Mutations in a minibinder against a DUF721 domain-containing protein

The starting design was a helical minibinder of 79 residues, modelled with its first two helices lying against a DUF721 domain-containing protein from Actinomycetota.

Target sequence: MNDDPIDLDTTMSHLLRRLKMDAPRDVASVFAAWDDVVGGDMARHIQPVRLDENVLYVEATDAAWATQFRFLESDVRRRLSDQTGTNIAHIQVRQKGR

Starting design: SYEEMLERARDLIIYLVYNPNIPPEEETLRDIADFFRALVRADPELGRAALAAAEKRVKKFPENEELREVERIIREALA

Here is the predicted structure of the unmutated complex.
Amino acid sequence: MNDDPIDLDTTMSHLLRRLKMDAPRDVASVFAAWDDVVGGDMARHIQPVRLDENVLYVEATDAAWATQFRFLESDVRRRLSDQTGTNIAHIQVRQKGR
Amino acid sequence: SYEEMLERARDLIIYLVYNPNIPPEEETLRDIADFFRALVRADPELGRAALAAAEKRVKKFPENEELREVERIIREALA
Repeated sequence: MNDDPIDLDTTMSHLLRRLKMDAPRDVASVFAAWDDVVGGDMARHIQPVRLDENVLYVEATDAAWATQFRFLESDVRRRLSDQTGTNIAHIQVRQKGR
Repeated sequence: SYEEMLERARDLIIYLVYNPNIPPEEETLRDIADFFRALVRADPELGRAALAAAEKRVKKFPENEELREVERIIREALA
């Protein structure tokens, strides 16, 4: 009943482990910047999923958007890295399945 | 320290609120709920800011169930 304020640190540790996330600052900054970097139309159809070992994984709603993104990948990666200060070596896109 | 803990919490809030692809599994949602309940207890103003941000995301992506789940969890933590 009377949970300690230190329980916040415990809940964060559990959640970070569940999410397989070591450094939430880098991931958070990249996710928050995404819409502005790619623009409103693309943002509706392609959204980030996770950042793992400097690879940003994103999902597109369909194959056409995934194909279109592959032509823009290096520009998007450069802008995103510049805006966030996060090292992004590659953005891997796939179609959201299922 | 308490300040460092709150900085990490802010970063995690941003990730949860901005990510439309959080897995909707029961254990994940329970861990998110536990986090927001503890957050609101520690800093209710930060909890209210998180709710405001979540509401804006849901308005932008109204068909996304995962964003709605996060908004609901934050709202319930503040109730």

Binder Met5, Leu12, Tyr15 and Phe35 covered a nonpolar surface that included target Leu8, Met12, Leu15, Leu19 and Phe31. Salt bridges to target Arg18, Arg25 and Asp35 flanked this patch, and the loop after the binder's first helix met the target strand at Gln47 to Val49. All structures and outcomes described here were predicted by computation, and none was measured.

Trial 1 made L39F in the binder's second helix, where leucine touched target Leu8. The mutation was predicted to be helpful and was carried forward. Phe39 met the same leucine, and its broader ring may have covered it more fully.

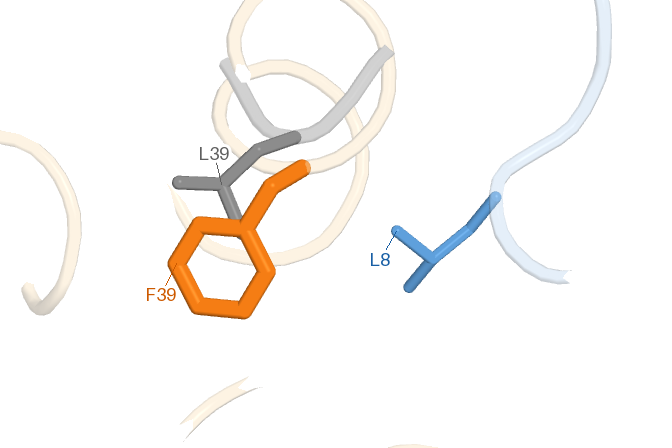
L39F beside target Leu8, with the old side chain in gray, the new one in orange and the target in blue. In every panel, a dashed line is a polar contact in that particular model; the text follows the consensus of the predictions, so the two can differ.

Trial 2 combined A38L and A42V in that helix, where Ala38 lay against target Leu8 and Ala42 only grazed it. The pair was computed to be strongly unfavorable. Leu38 reached target Asp7, Leu8 and Thr11, and Val42 met Leu8, but the added bulk may have kept the helices from sitting close.

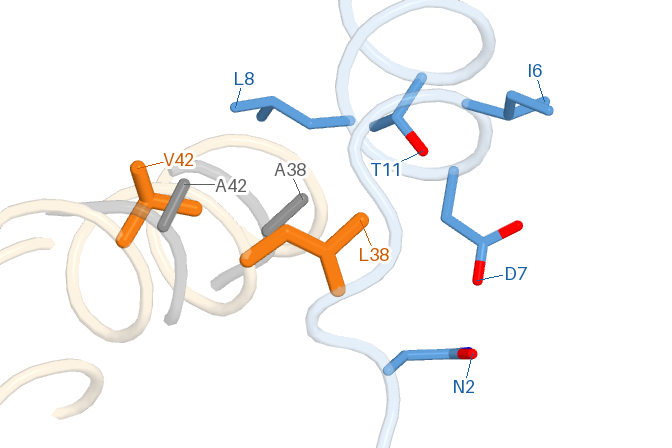
A38L and A42V with target Asp7, Leu8 and Thr11.

In trial 3, N21W replaced a loop asparagine that hydrogen-bonded to the backbone of target Pro48 and touched Val49. A much weaker binder was expected. Tryptophan contacted target Gln47, Val49 and Lys96, which apparently could not make up for the lost hydrogen bond.

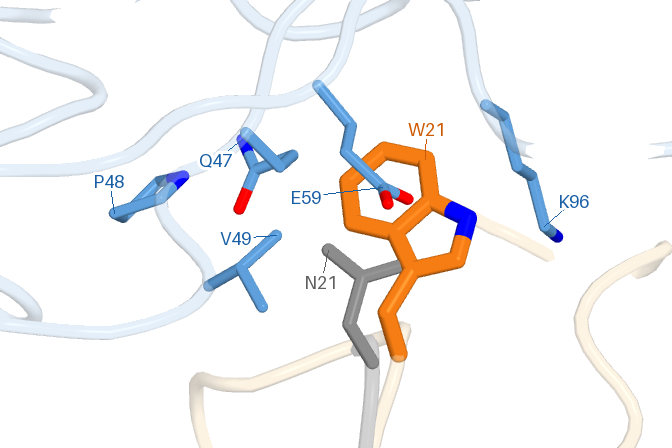
N21W with target Gln47, Pro48, Val49 and Lys96.

Trial 4 changed the alanine facing target Leu8 on its own, with A38M. This was predicted to be harmful. Methionine added a contact with target Thr11 while binder Asp34 lost its own, suggesting that a longer side chain here displaces its neighbor.

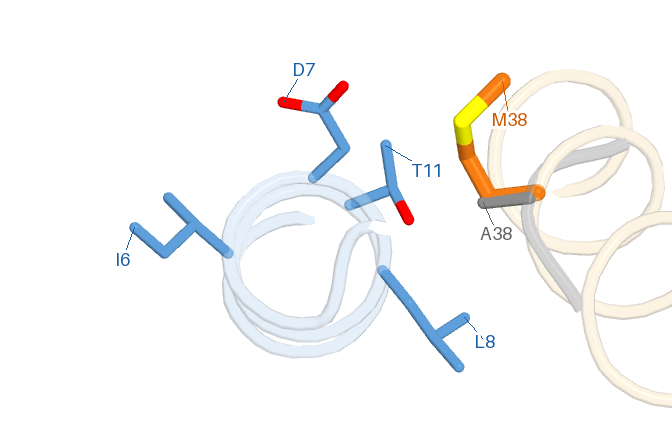
A38M with target Ile6, Asp7, Leu8 and Thr11.

Trial 5 introduced L12D in the first helix, where leucine rested on target Leu15, Leu16 and Pro24. It was computed to be highly unfavorable, and the binder could not be placed reliably. The likely cause was the cost of burying a charge among nonpolar side chains.

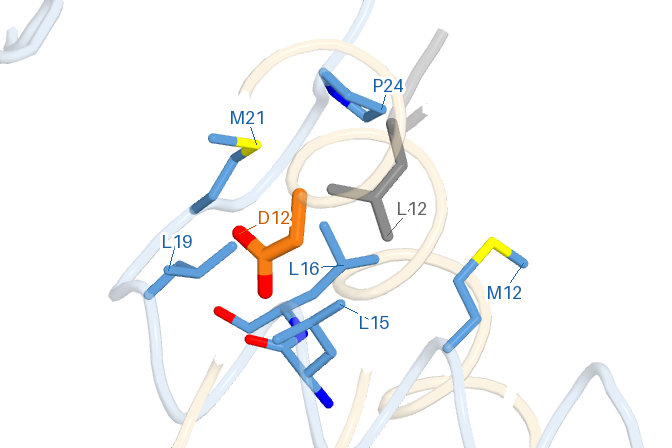
L12D, overlaid on the earlier pose, with target Leu15, Leu16 and Pro24.

Trial 6 paired A9Y with R41L. Binder Ala9 touched target Leu8, while binder Arg41 just brushed target Ile6. The variant was expected to be a far weaker binder. No dependable complex emerged; tyrosine may have been too large for the space, although neither mutation was tested alone.

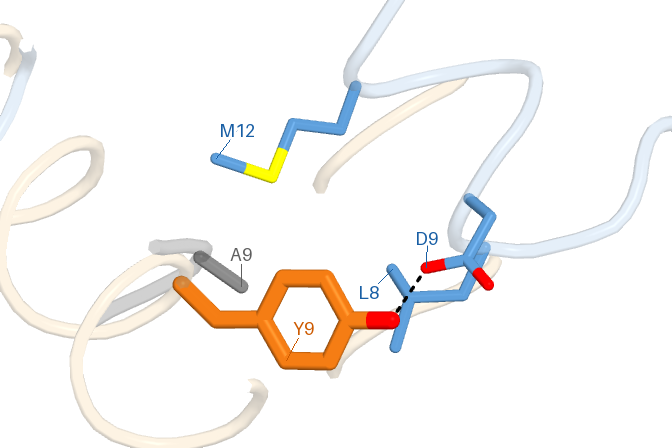
A9Y with target Leu8, Asp9 and Met12.

Trial 7 made D34E, at an aspartate touching target Thr11, and F39L, restoring the original residue against target Leu8. Together they were predicted to be harmful. Glu34 only skimmed target Ile6 and Thr11, and Leu39 still met Leu8. Given trial 1, giving up the ring probably contributed.

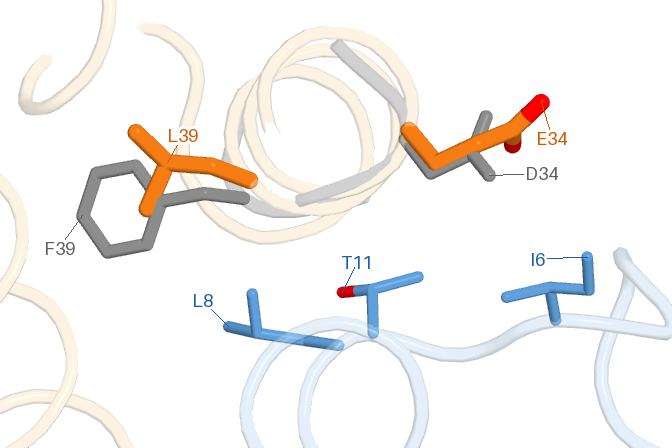
D34E and F39L with target Ile6, Leu8 and Thr11.

In trial 8, F61M altered a loop residue that leaned on target Arg44. The change was computed to be unfavorable. Methionine touched target Gln47 instead, so the flat ring may have been the better partner for the arginine.

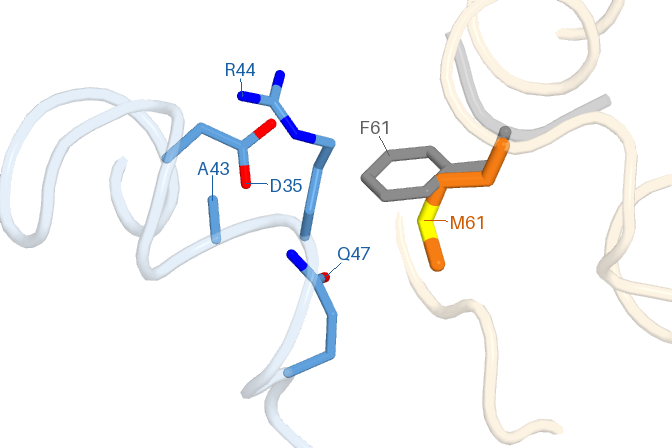
F61M with target Arg44 and Gln47.

Trial 9 joined L12V, at the leucine on target Leu15, Leu16 and Pro24, with A38H, at the alanine on target Leu8. The result was expected to be a weaker binder. Val12 touched target Met12, Leu16 and Pro24 but not Leu15, while His38 met target Asp7 and Leu8. Either valine's shorter reach or histidine's bulk could have been responsible.

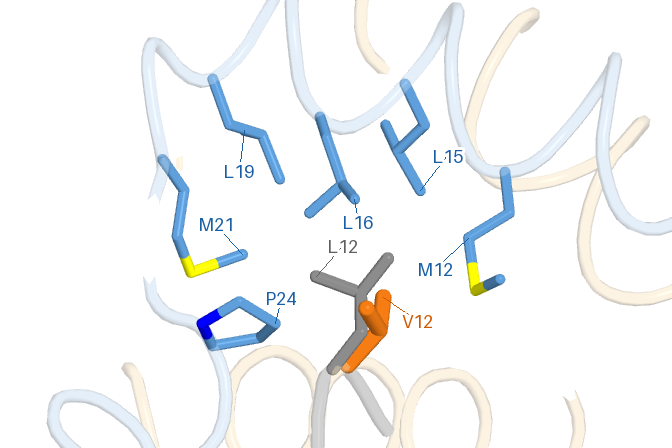
L12V with target Met12, Leu15, Leu16 and Pro24.

Trial 10 combined Y18W and F35Q. The tyrosine lay on target Phe31 and Ala32, and the phenylalanine spanned target Leu8, Met12 and Leu15. The combination was predicted to be very harmful and gave no trustworthy pose. A polar amide in the nonpolar patch was a plausible cause, though the tryptophan may also have mattered.

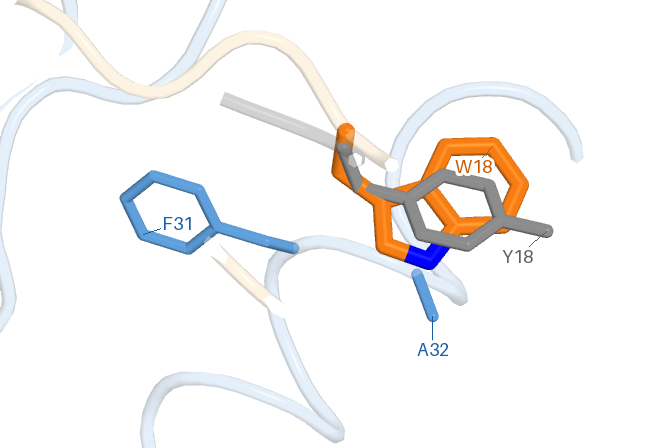
Y18W, overlaid on the earlier pose, with target Phe31 and Ala32.

Trial 11 made F35W alone, at the same ring over target Leu8, Met12 and Leu15. It was computed to be strongly unfavorable, again leaving the binder's placement uncertain. Since tryptophan is also aromatic, this site seemed to depend on size and shape as well as nonpolar character.

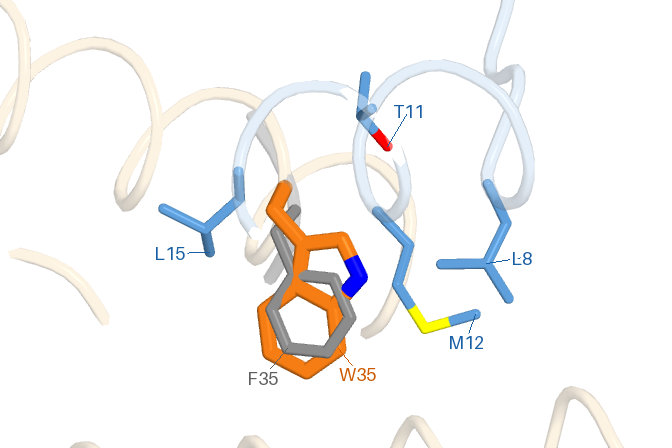
F35W with target Leu8, Thr11, Met12 and Leu15.

In trial 12, I32L moved the branch point of a side chain touching target Leu15. A weaker binder was expected. Leucine kept that contact, while binder Asn21 lost its hydrogen bond to target Pro48, perhaps through a small shift in how the binder sat.

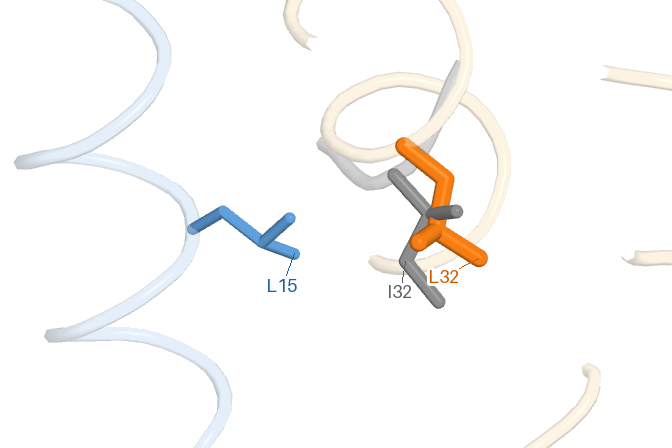
I32L with target Leu15.

Trial 13 tested L16F, where leucine made only glancing contact with target Leu15 and Leu19. The mutation was predicted to be harmful. The ring engaged both leucines, but binder Glu27 and Asp31 lost packing against target Arg18 and Leu15, respectively. Filling this gap may have nudged the binder's second helix.

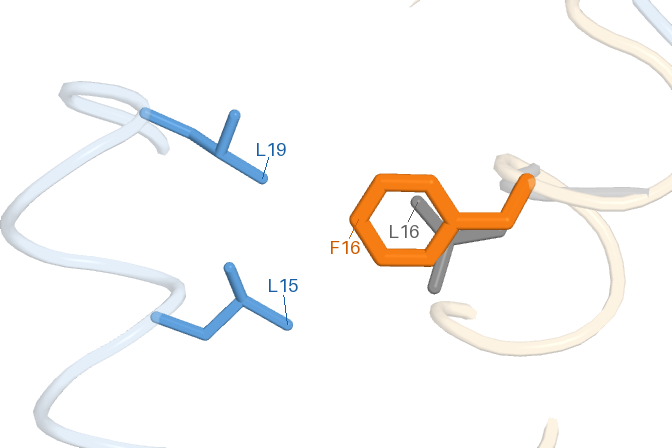
L16F with target Leu15 and Leu19.

Trial 14 made N19I and P20A, at loop residues touching target Phe31 and Gln47, respectively. The pair was computed to be highly unfavorable. Ile19 stayed on Phe31, but Ala20 had no lasting contact, and binder Asn21 lost its bond to target Pro48. The loop may have lost the shape that matched the strand.

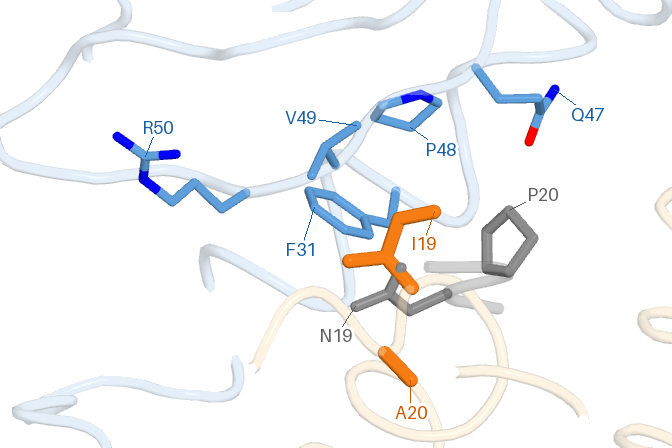
N19I and P20A with target Phe31, Gln47, Pro48 and Val49.

Trial 15 paired Y18R, at the tyrosine on target Phe31 and Ala32, with D43S, at a loop residue without a consistent target contact. This was predicted to be helpful, and the variant became the best design so far. The new arginine kept the Ala32 contact, hydrogen-bonded to the backbone of target Phe31 and formed a salt bridge with target Asp35. Binder Asn19 gained a bond to the backbone of target Val49, while Ser43 remained unengaged. The new polar contacts offered a plausible explanation, but the two mutations were not separated.

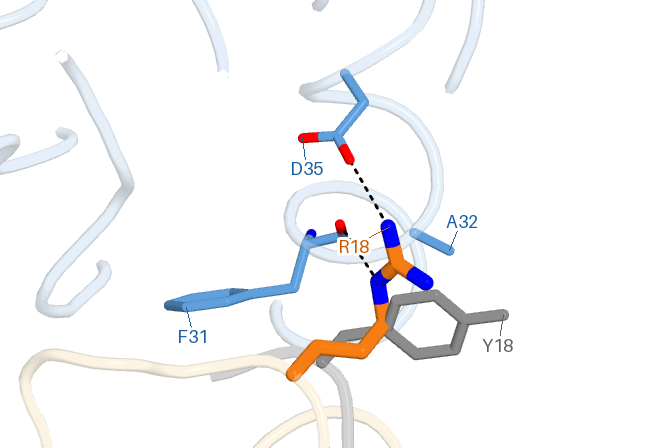
Y18R with target Phe31, Ala32 and Asp35.

Trial 16 combined N19I and A38K. The asparagine now touched target Phe31 and bonded to Val49, and the alanine sat against target Asp7 and Leu8. The variant was expected to be a much weaker binder, and no reliable pose was found. Loss of the loop's polar side chain or crowding at position 38 would each fit earlier trials.

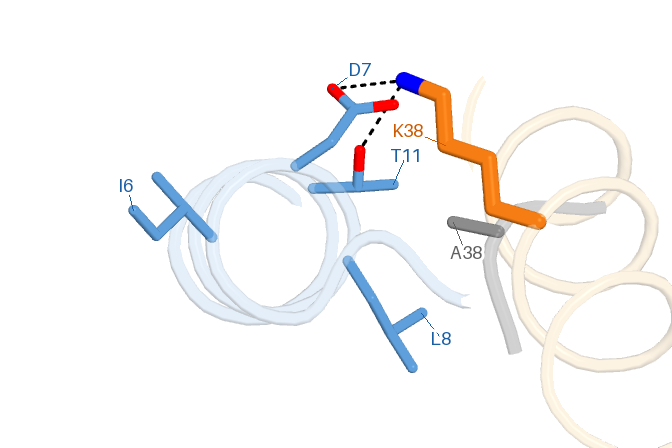
A38K with target Asp7, Leu8 and Thr11.

Trial 17 made N64S in a loop and E66Y in the fourth helix, where neither residue had a stable contact with the target. The pair was computed to be favorable and was kept. The new side chains formed no stable contacts either, so the interface did not explain the gain.

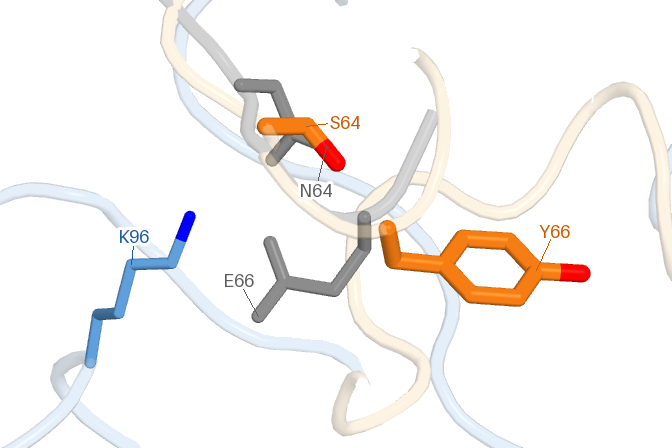
N64S and E66Y with target Lys96.

The best design overall carried Y18R, L39F, D43S, N64S and E66Y. It had a confidently predicted interface and was expected to be a far stronger binder than the start.

Final design: SYEEMLERARDLIIYLVRNPNIPPEEETLRDIADFFRAFVRASPELGRAALAAAEKRVKKFPESEYLREVERIIREALA

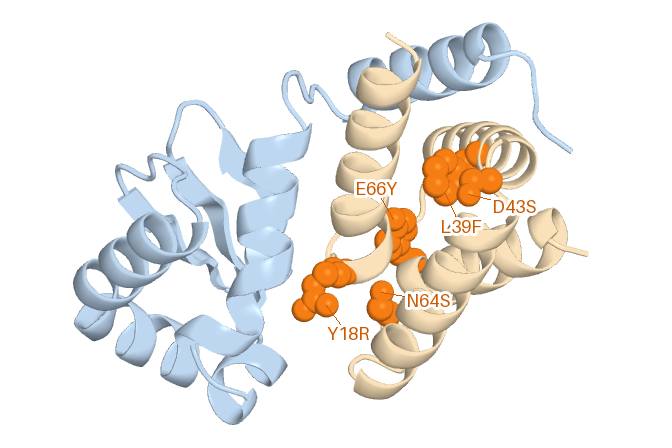
The final complex, with the target in pale blue, the binder in pale orange and the mutated side chains as orange spheres.

For this target, the predictions favored a closely fitted nonpolar center: binder Leu12 on target Leu15 and Leu16, binder Phe35 across target Leu8, Met12 and Leu15, binder Ile32 on target Leu15, and binder Phe39 on target Leu8 beside a small Ala38. Binder Tyr15 extended this patch but was never varied. At the edge, they favored keeping the binder's Asn19, Pro20 and Asn21 loop, with its hydrogen bonds to the target strand, and binder Phe61 against target Arg44. The best design also surrounded target Asp35 with positive charge from binder Arg18, Arg57 and Lys60. The predictions argued against a negative charge at binder position 12, replacing Phe35, and larger side chains at positions 16, 21 and 38, even where these touched more of the target.